User: The target is the polymerase beta nucleotidyltransferase domain-containing protein from Candidatus Hakubella thermalkaliphila.

Target sequence: MGEKRLADKNVESGRREQQLERKSLLWRQAVTQFIDLLKETYGTNFCQAILFGSRAREDAEKVSDVDILVVLRDYRDYWAELHRVADLAYASTFDSDIPVVISAFPIRESEYYQEETPLLLNVRREGVRVG

Starting minibinder sequence: SILLDILIFIFQEVREFIKSKSAEVRRKKYYNFFEALFDLAEKNPDASDEELLEKMKALFDKFLQ

Structure prediction before any mutation:
């Protein structure tokens, strides 16, 4: 009885670890695909991409998906650029069973380094460059 | 800009609201919300940031229904 229950717990623990590893691989795969699309679309206008939020802090179980700040050298209209970046984020998961939503937000390089909003202070402190 | 902080908050709340749905449903619902938001901004080119934020809040409240 006890040995069977321990074996059952070990099997379920192994299943949970495999699911966590698969989810970790899938979201990283989605991010990699997104970065590739950003580089293809923007060329030298693409500066970097910064992961922030719960994924940057590695407590993603509390927050469902991926937040990325896309630093561009420049752009004309924020809404148009937000739309373009959102389309690329959607496309990066379109081909796949990747179970991840990427929320991506553009910002000018000058604003990223100069503005001191609560968001940007946290991103500069805790963000992880992913591209 | 404070607009970016508010946008990020709104989209994080949308994701939280739909987190129990399948991946396909989450992607579709999230993107549909994005499209509605972009349509709102396009239709209101002269709106102030405050006016847009009020309209975005109304859109989000409707989405939650």
């Amino acid at each position: 009885m006890g040995e069977k229950r321990l074996a059952d717990k070990n099997v379920e623990s192994g299943r949970r670890e495999q699911q966590l590893e698969r989810k970790s691989l899938l979201w990283r795969q989605a991010v990699t695909q997104f970065i590739d699309l950003l580089k293809e679309t923007y060329g030298t206008n693409f500066c970097q991409a910064i992961l922030f939020g719960s994924r940057a802090r590695e407590d993603a179980e509390k927050v469902s998906d991926v937040d990325i700040l896309v630093v561009l050298r420049d752009y004309r209209d924020y809404w148009a650029e937000l739309h373009r970046v959102a389309d690329l984020a959607y496309a990066s998961t379109f081909d796949s069973d990747i179970p991840v939503v990427i929320s991506a937000f553009p910002i000018r390089e000058s604003e990223y380094y100069q503005e001191e909003t609560p968001l940007l202070l946290n991103v500069r402190r805790e963000g992880v460059r992913v591209g | 800009s404070i607009l970016l902080d508010i946008l990020i908050f709104i989209f994080q709340e949308v994701r939280e609201f739909i987190k129990s749905k399948s991946a396909e449903v989450r992607r579709k619902k999230y993107y549909n919300f994005f499209e509605a938001l972009f349509d709102l901004a396009e239709k209101n080119p002269d709106a102030s940031d405050e006016e847009l934020l009020e309209k975005m809040k109304a859109l989000f409240d409707k989405f939650l229904q």

Model: All structures and outcomes here are computed predictions, with no experiment to confirm them.

User: What is the verdict on A41G, in the binder's second helix?

Model: Neutral, as predicted. A41 rests against target W79, which glycine hardly reaches. Other contacts shift both ways, perhaps offsetting the loss. The starting design remains the baseline.

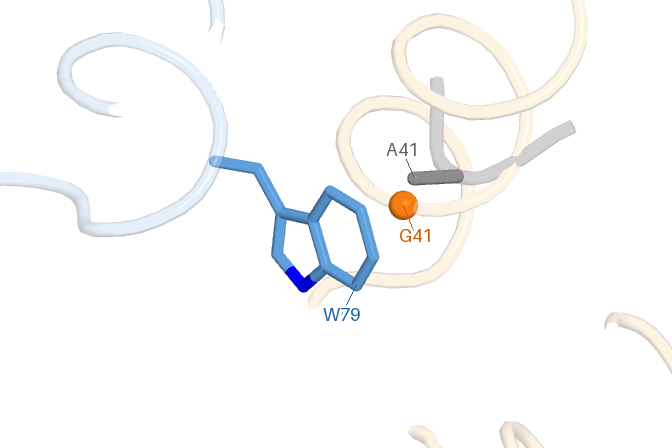
A41G beside target W79, with the old side chain gray, the new one orange and target residues blue. Here and below, any dashes link polar atoms that lie close in one sampled model; only those that persist from model to model count as bonds in the text.

User: Would M56F, in the third helix, be preferred over the baseline?

Model: No, neither is predicted to bind better. Methionine and phenylalanine both lie against target W79, and the ring brings no evident advantage.

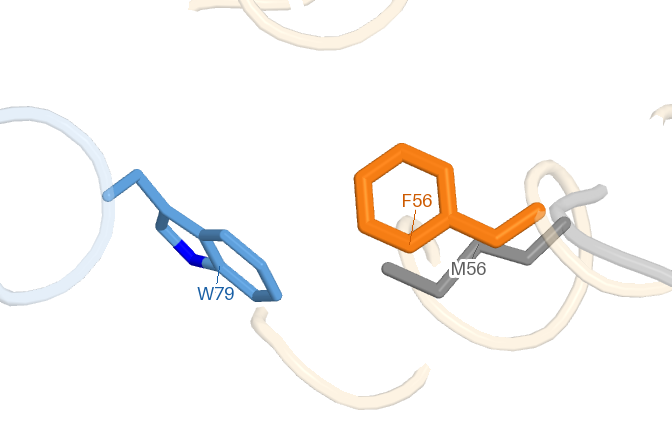
M56F beside target W79.

User: True or false: the Y31D mutant and the baseline bind about equally.

Model: False; the mutant is predicted to bind worse. On the second helix, Y31 leans on target Y90 and hydrogen-bonds to target D87. Aspartate loses the bond and most of the packing, and its negative charge may repel D87.

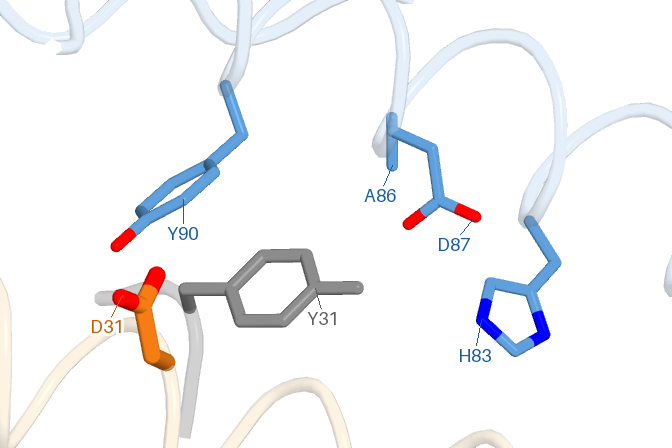
Y31D with target H83, A86, D87 and Y90.

User: How does I2Y alter recognition of the target?

Model: Predicted recognition is unchanged. I2, at the start of the first helix, has no stable partner, while tyrosine reaches target T117 and P118. This extra loop contact apparently adds little.

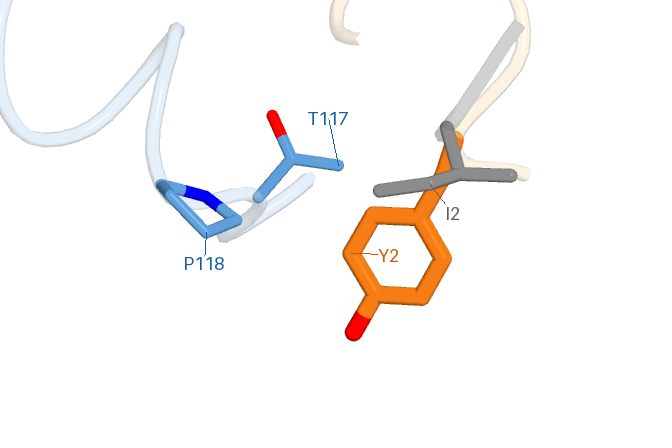
I2Y with target T117 and P118.

User: What is the verdict on I8A?

Model: Neutral in the predictions. On the first helix, I8 touches target F52, F105 and L119. Alanine keeps only F105, and binder Q12 loses its hydrogen bond to target D67. The contacts do not explain why this is tolerated.

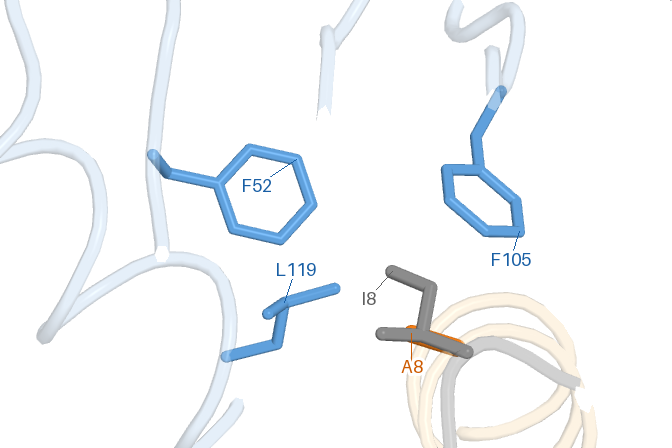
I8A with target F52, F105 and L119.

User: Would a mutant with F11K and Q12S, both in the first helix, be preferred?

Model: No, the baseline is predicted to bind better. Lysine keeps F11's contact with target F105 and adds salt bridges to target D65 and D67, while serine gives up Q12's bond to D67. The bridges may not repay the cost of partly burying a charge, but neither change is tested alone.

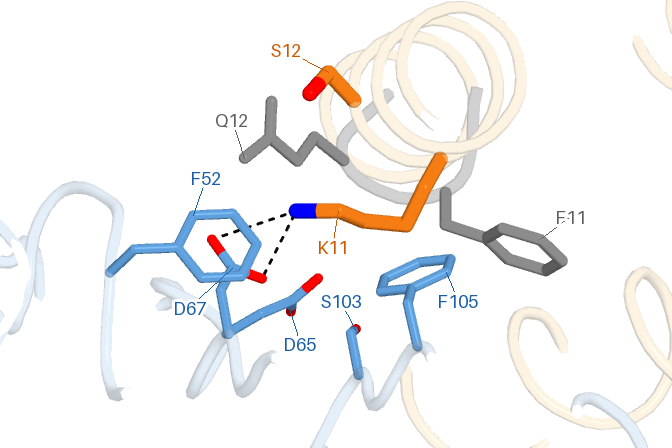
F11K and Q12S with target F52, D65, D67, S103 and F105.

User: True or false: S1Y leaves binding about the same.

Model: False; predicted binding weakens. The backbone of S1 hydrogen-bonds to target E115, whereas tyrosine only grazes E115 and T117. Binder D5 also loses its bond to the backbone of target L119, so the bulky ring may displace this end of the binder.

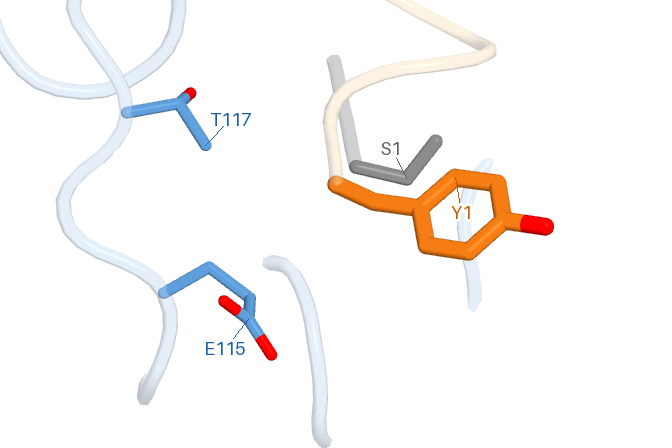
S1Y with target E115 and T117.

User: How does A41V affect recognition?

Model: Modelled recognition improves, and this mutant becomes the baseline. Like alanine, valine sits against target W79, and binder D49 now hydrogen-bonds to that tryptophan. The larger hydrophobic group may seat the ring more snugly.

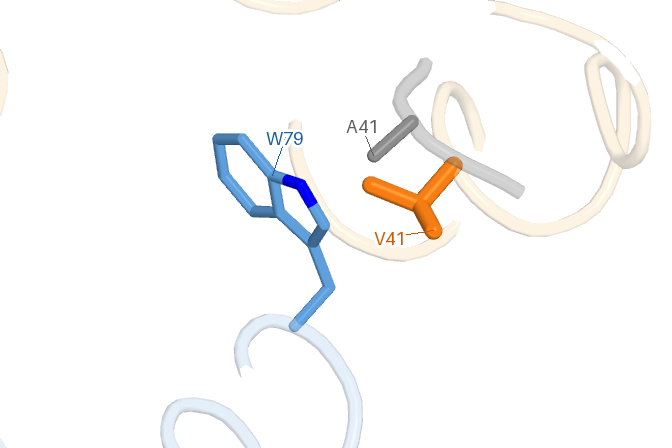
A41V beside target W79.

User: And the verdict on F38G?

Model: Detrimental, by prediction. On the second helix, F38 covers target L82 and H83, while glycine scarcely meets H83. Removing the ring probably leaves a gap, and glycine may also loosen the helix.

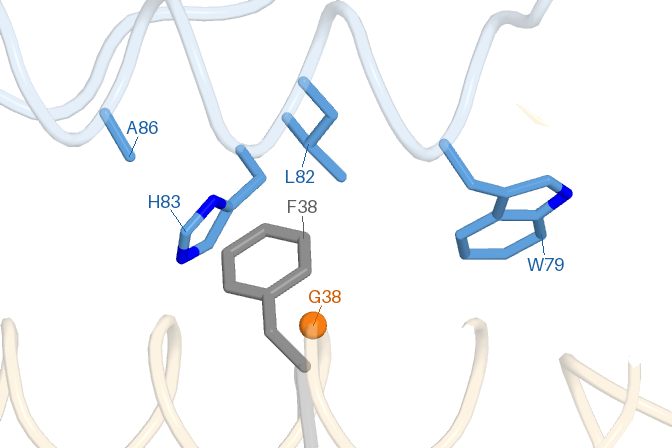
F38G with target W79, L82, H83 and A86.

User: Would F34V, a helical turn away, be preferred over the baseline?

Model: Yes, it is predicted to bind better, and it is carried forward with A41V. F34 presses on target L82 and A86, whereas valine only brushes A86. However, binder R27 gains hydrogen bonds to the backbone of target T93 and S96, suggesting that a smaller residue lets the helix settle differently.

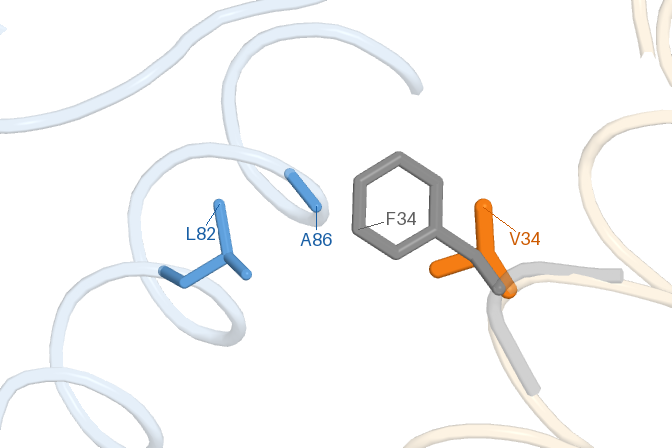
F34V with target L82 and A86.

User: True or false: a mutant with D5E and L7V binds about as well as this baseline.

Model: False; it is predicted to bind better, and both first-helix changes join the baseline. E5 keeps D5's hydrogen bond to target T117 and contact with L119, trading a bond to the L119 backbone for packing against T117. V7 retains L7's contacts with target Y78, W79 and L82 and adds F105. The helix may fit more closely, though neither change can be credited separately.

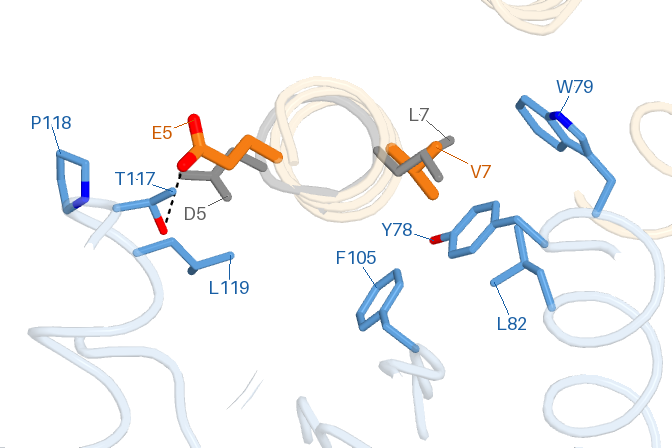
D5E and L7V with target Y78, W79, L82, F105, T117 and L119.

User: How do L3M and D49P together alter recognition?

Model: Predicted recognition becomes far worse. L3 touches target Y78 and W79, but methionine keeps only W79. Proline removes D49's hydrogen bond to W79, and binder L53 loses that ring too. Proline may disturb the third helix, although either change could be responsible.

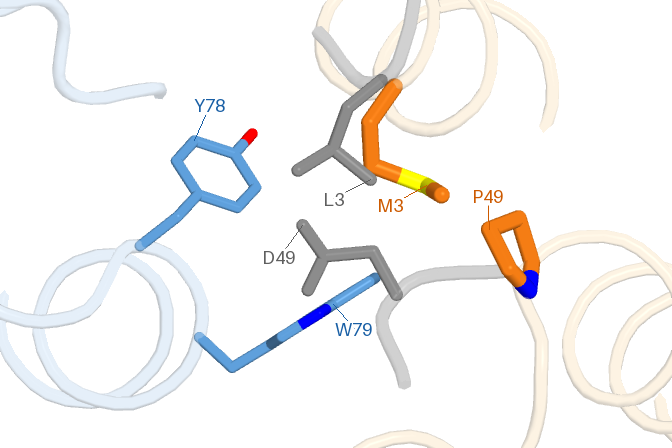
L3M and D49P with target Y78 and W79.

User: What is the verdict on L53I?

Model: Neutral, as modelled. On the third helix, L53 lies against target W79, which isoleucine only skims. A salt bridge gained between binder R26 and target D65 may compensate.

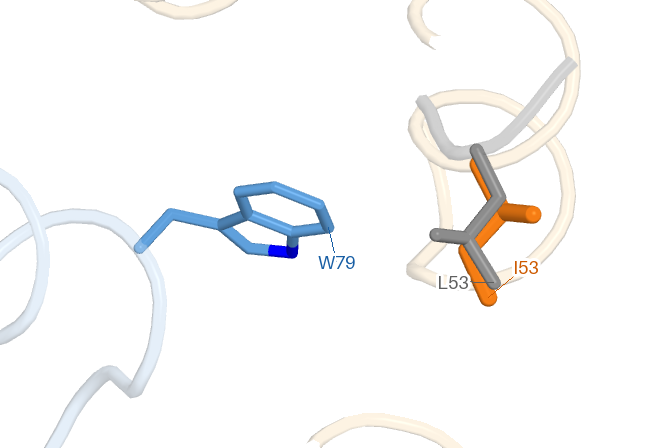
L53I beside target W79.

User: Would L4M be preferred for engaging the target?

Model: No, neither is expected to bind better. On the first helix, L4 nestles among target L69, Y78, I107 and L119. Methionine keeps I107 and L119, which may be enough hydrophobic contact.

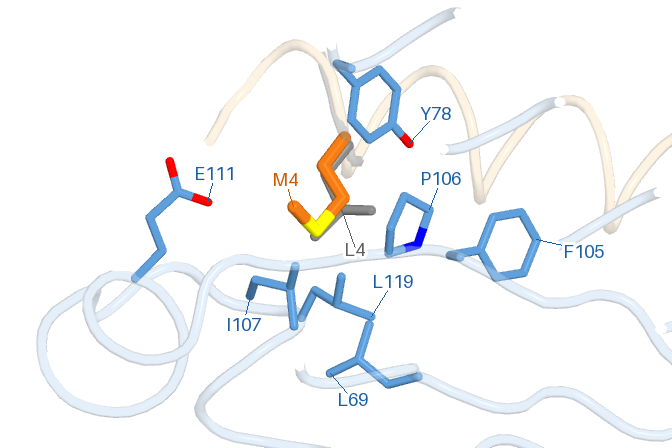
L4M with target L69, Y78, I107 and L119.

User: True or false: L4I with L52M binds about as well as the baseline.

Model: True, according to the predictions. Isoleucine keeps target Y78 and I107 but loses L69 and L119. On the third helix, methionine meets target W79 as L52 does. Both changes preserve hydrophobic character, which may explain the tolerance.

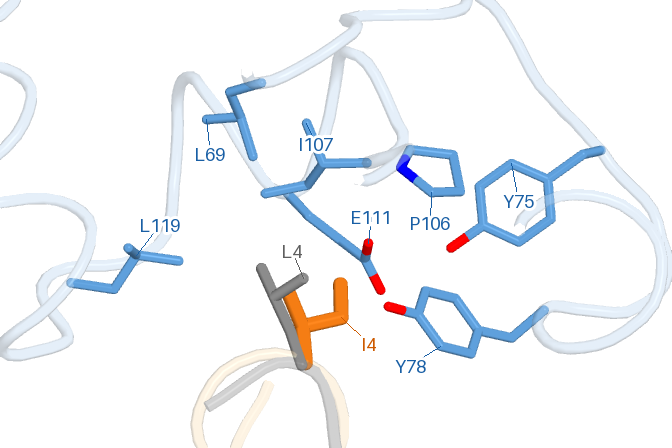
L4I with target L69, Y78, I107 and L119.

User: How does recognition respond to I8L with L53F?

Model: It is predicted to worsen greatly. L8 keeps I8's contacts with target F52, F105 and L119, but F53 has no lasting hold on target W79. Hydrogen bonds from binder Q12 to target D67 and from binder R15 to the backbone of target V66 also disappear. This pair alone cannot show which change is at fault.

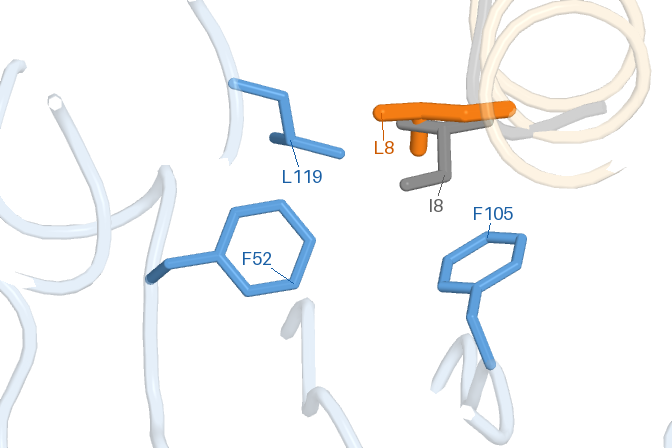
I8L with target F52, F105 and L119.

User: What is the verdict on L53F alone?

Model: Detrimental in the predictions, though less so than the pair, suggesting that I8L adds to the harm there. Phenylalanine makes only glancing contact with target W79. Since isoleucine loses similar contact without penalty, the ring's bulk or shape is the likelier problem.

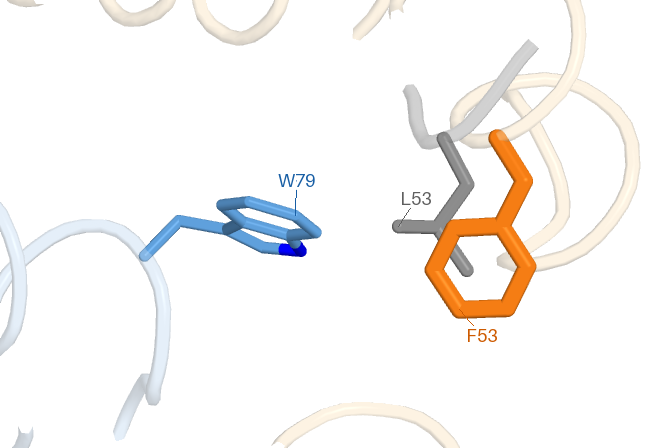
L53F beside target W79.

User: Would M56L be preferred over the baseline?

Model: No, predicted binding is about equal. Leucine rests on target W79 just as methionine and phenylalanine do, so this position seems to accept varied hydrophobic shapes.

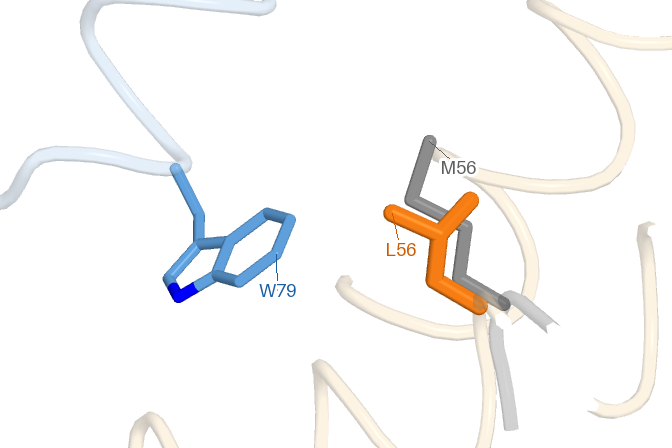
M56L beside target W79.

User: Which design is best overall?

Model: The one carrying D5E, L7V, F34V and A41V. It is predicted to bind far better than the starting design, with a confidently modelled interface.

Final sequence: SILLEIVIFIFQEVREFIKSKSAEVRRKKYYNFVEALFDLVEKNPDASDEELLEKMKALFDKFLQ

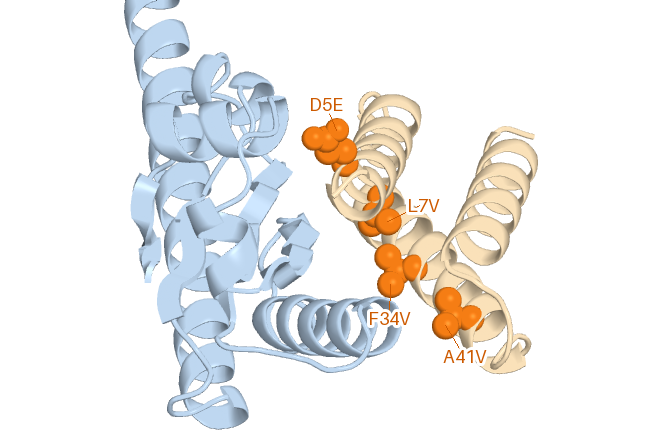
The final complex, with the target pale blue, the binder pale orange and side chains that differ from the start as orange spheres.

User: What does this target want from a binder?

Model: The predictions favor hydrophobic side chains around target W79, supplied by binder L3, V7, V41, L52, L53 and M56, with a hydrogen bond from D49. Binder L4, I8 and F11 extend this surface across target F52, F105, I107 and L119. The aromatic residues Y31 and F38 are worth keeping, against target Y90 and against target L82 and H83 respectively. Valine is favored at binder positions 34 and 41, and at 7 when paired with E5, while positions 4 and 56 tolerate other hydrophobic residues.

The favored design also has polar links from binder Q12 and R15 to target D67, from binder S1 and E5 to target E115 and T117 respectively, and from binder R27 to target T93.

The predictions argue against tyrosine at binder position 1, aspartate at 31, glycine at 38 and phenylalanine at 53, especially alongside I8L. They also disfavor F11K with Q12S and L3M with D49P. Fit appears to matter more than simply adding contacts.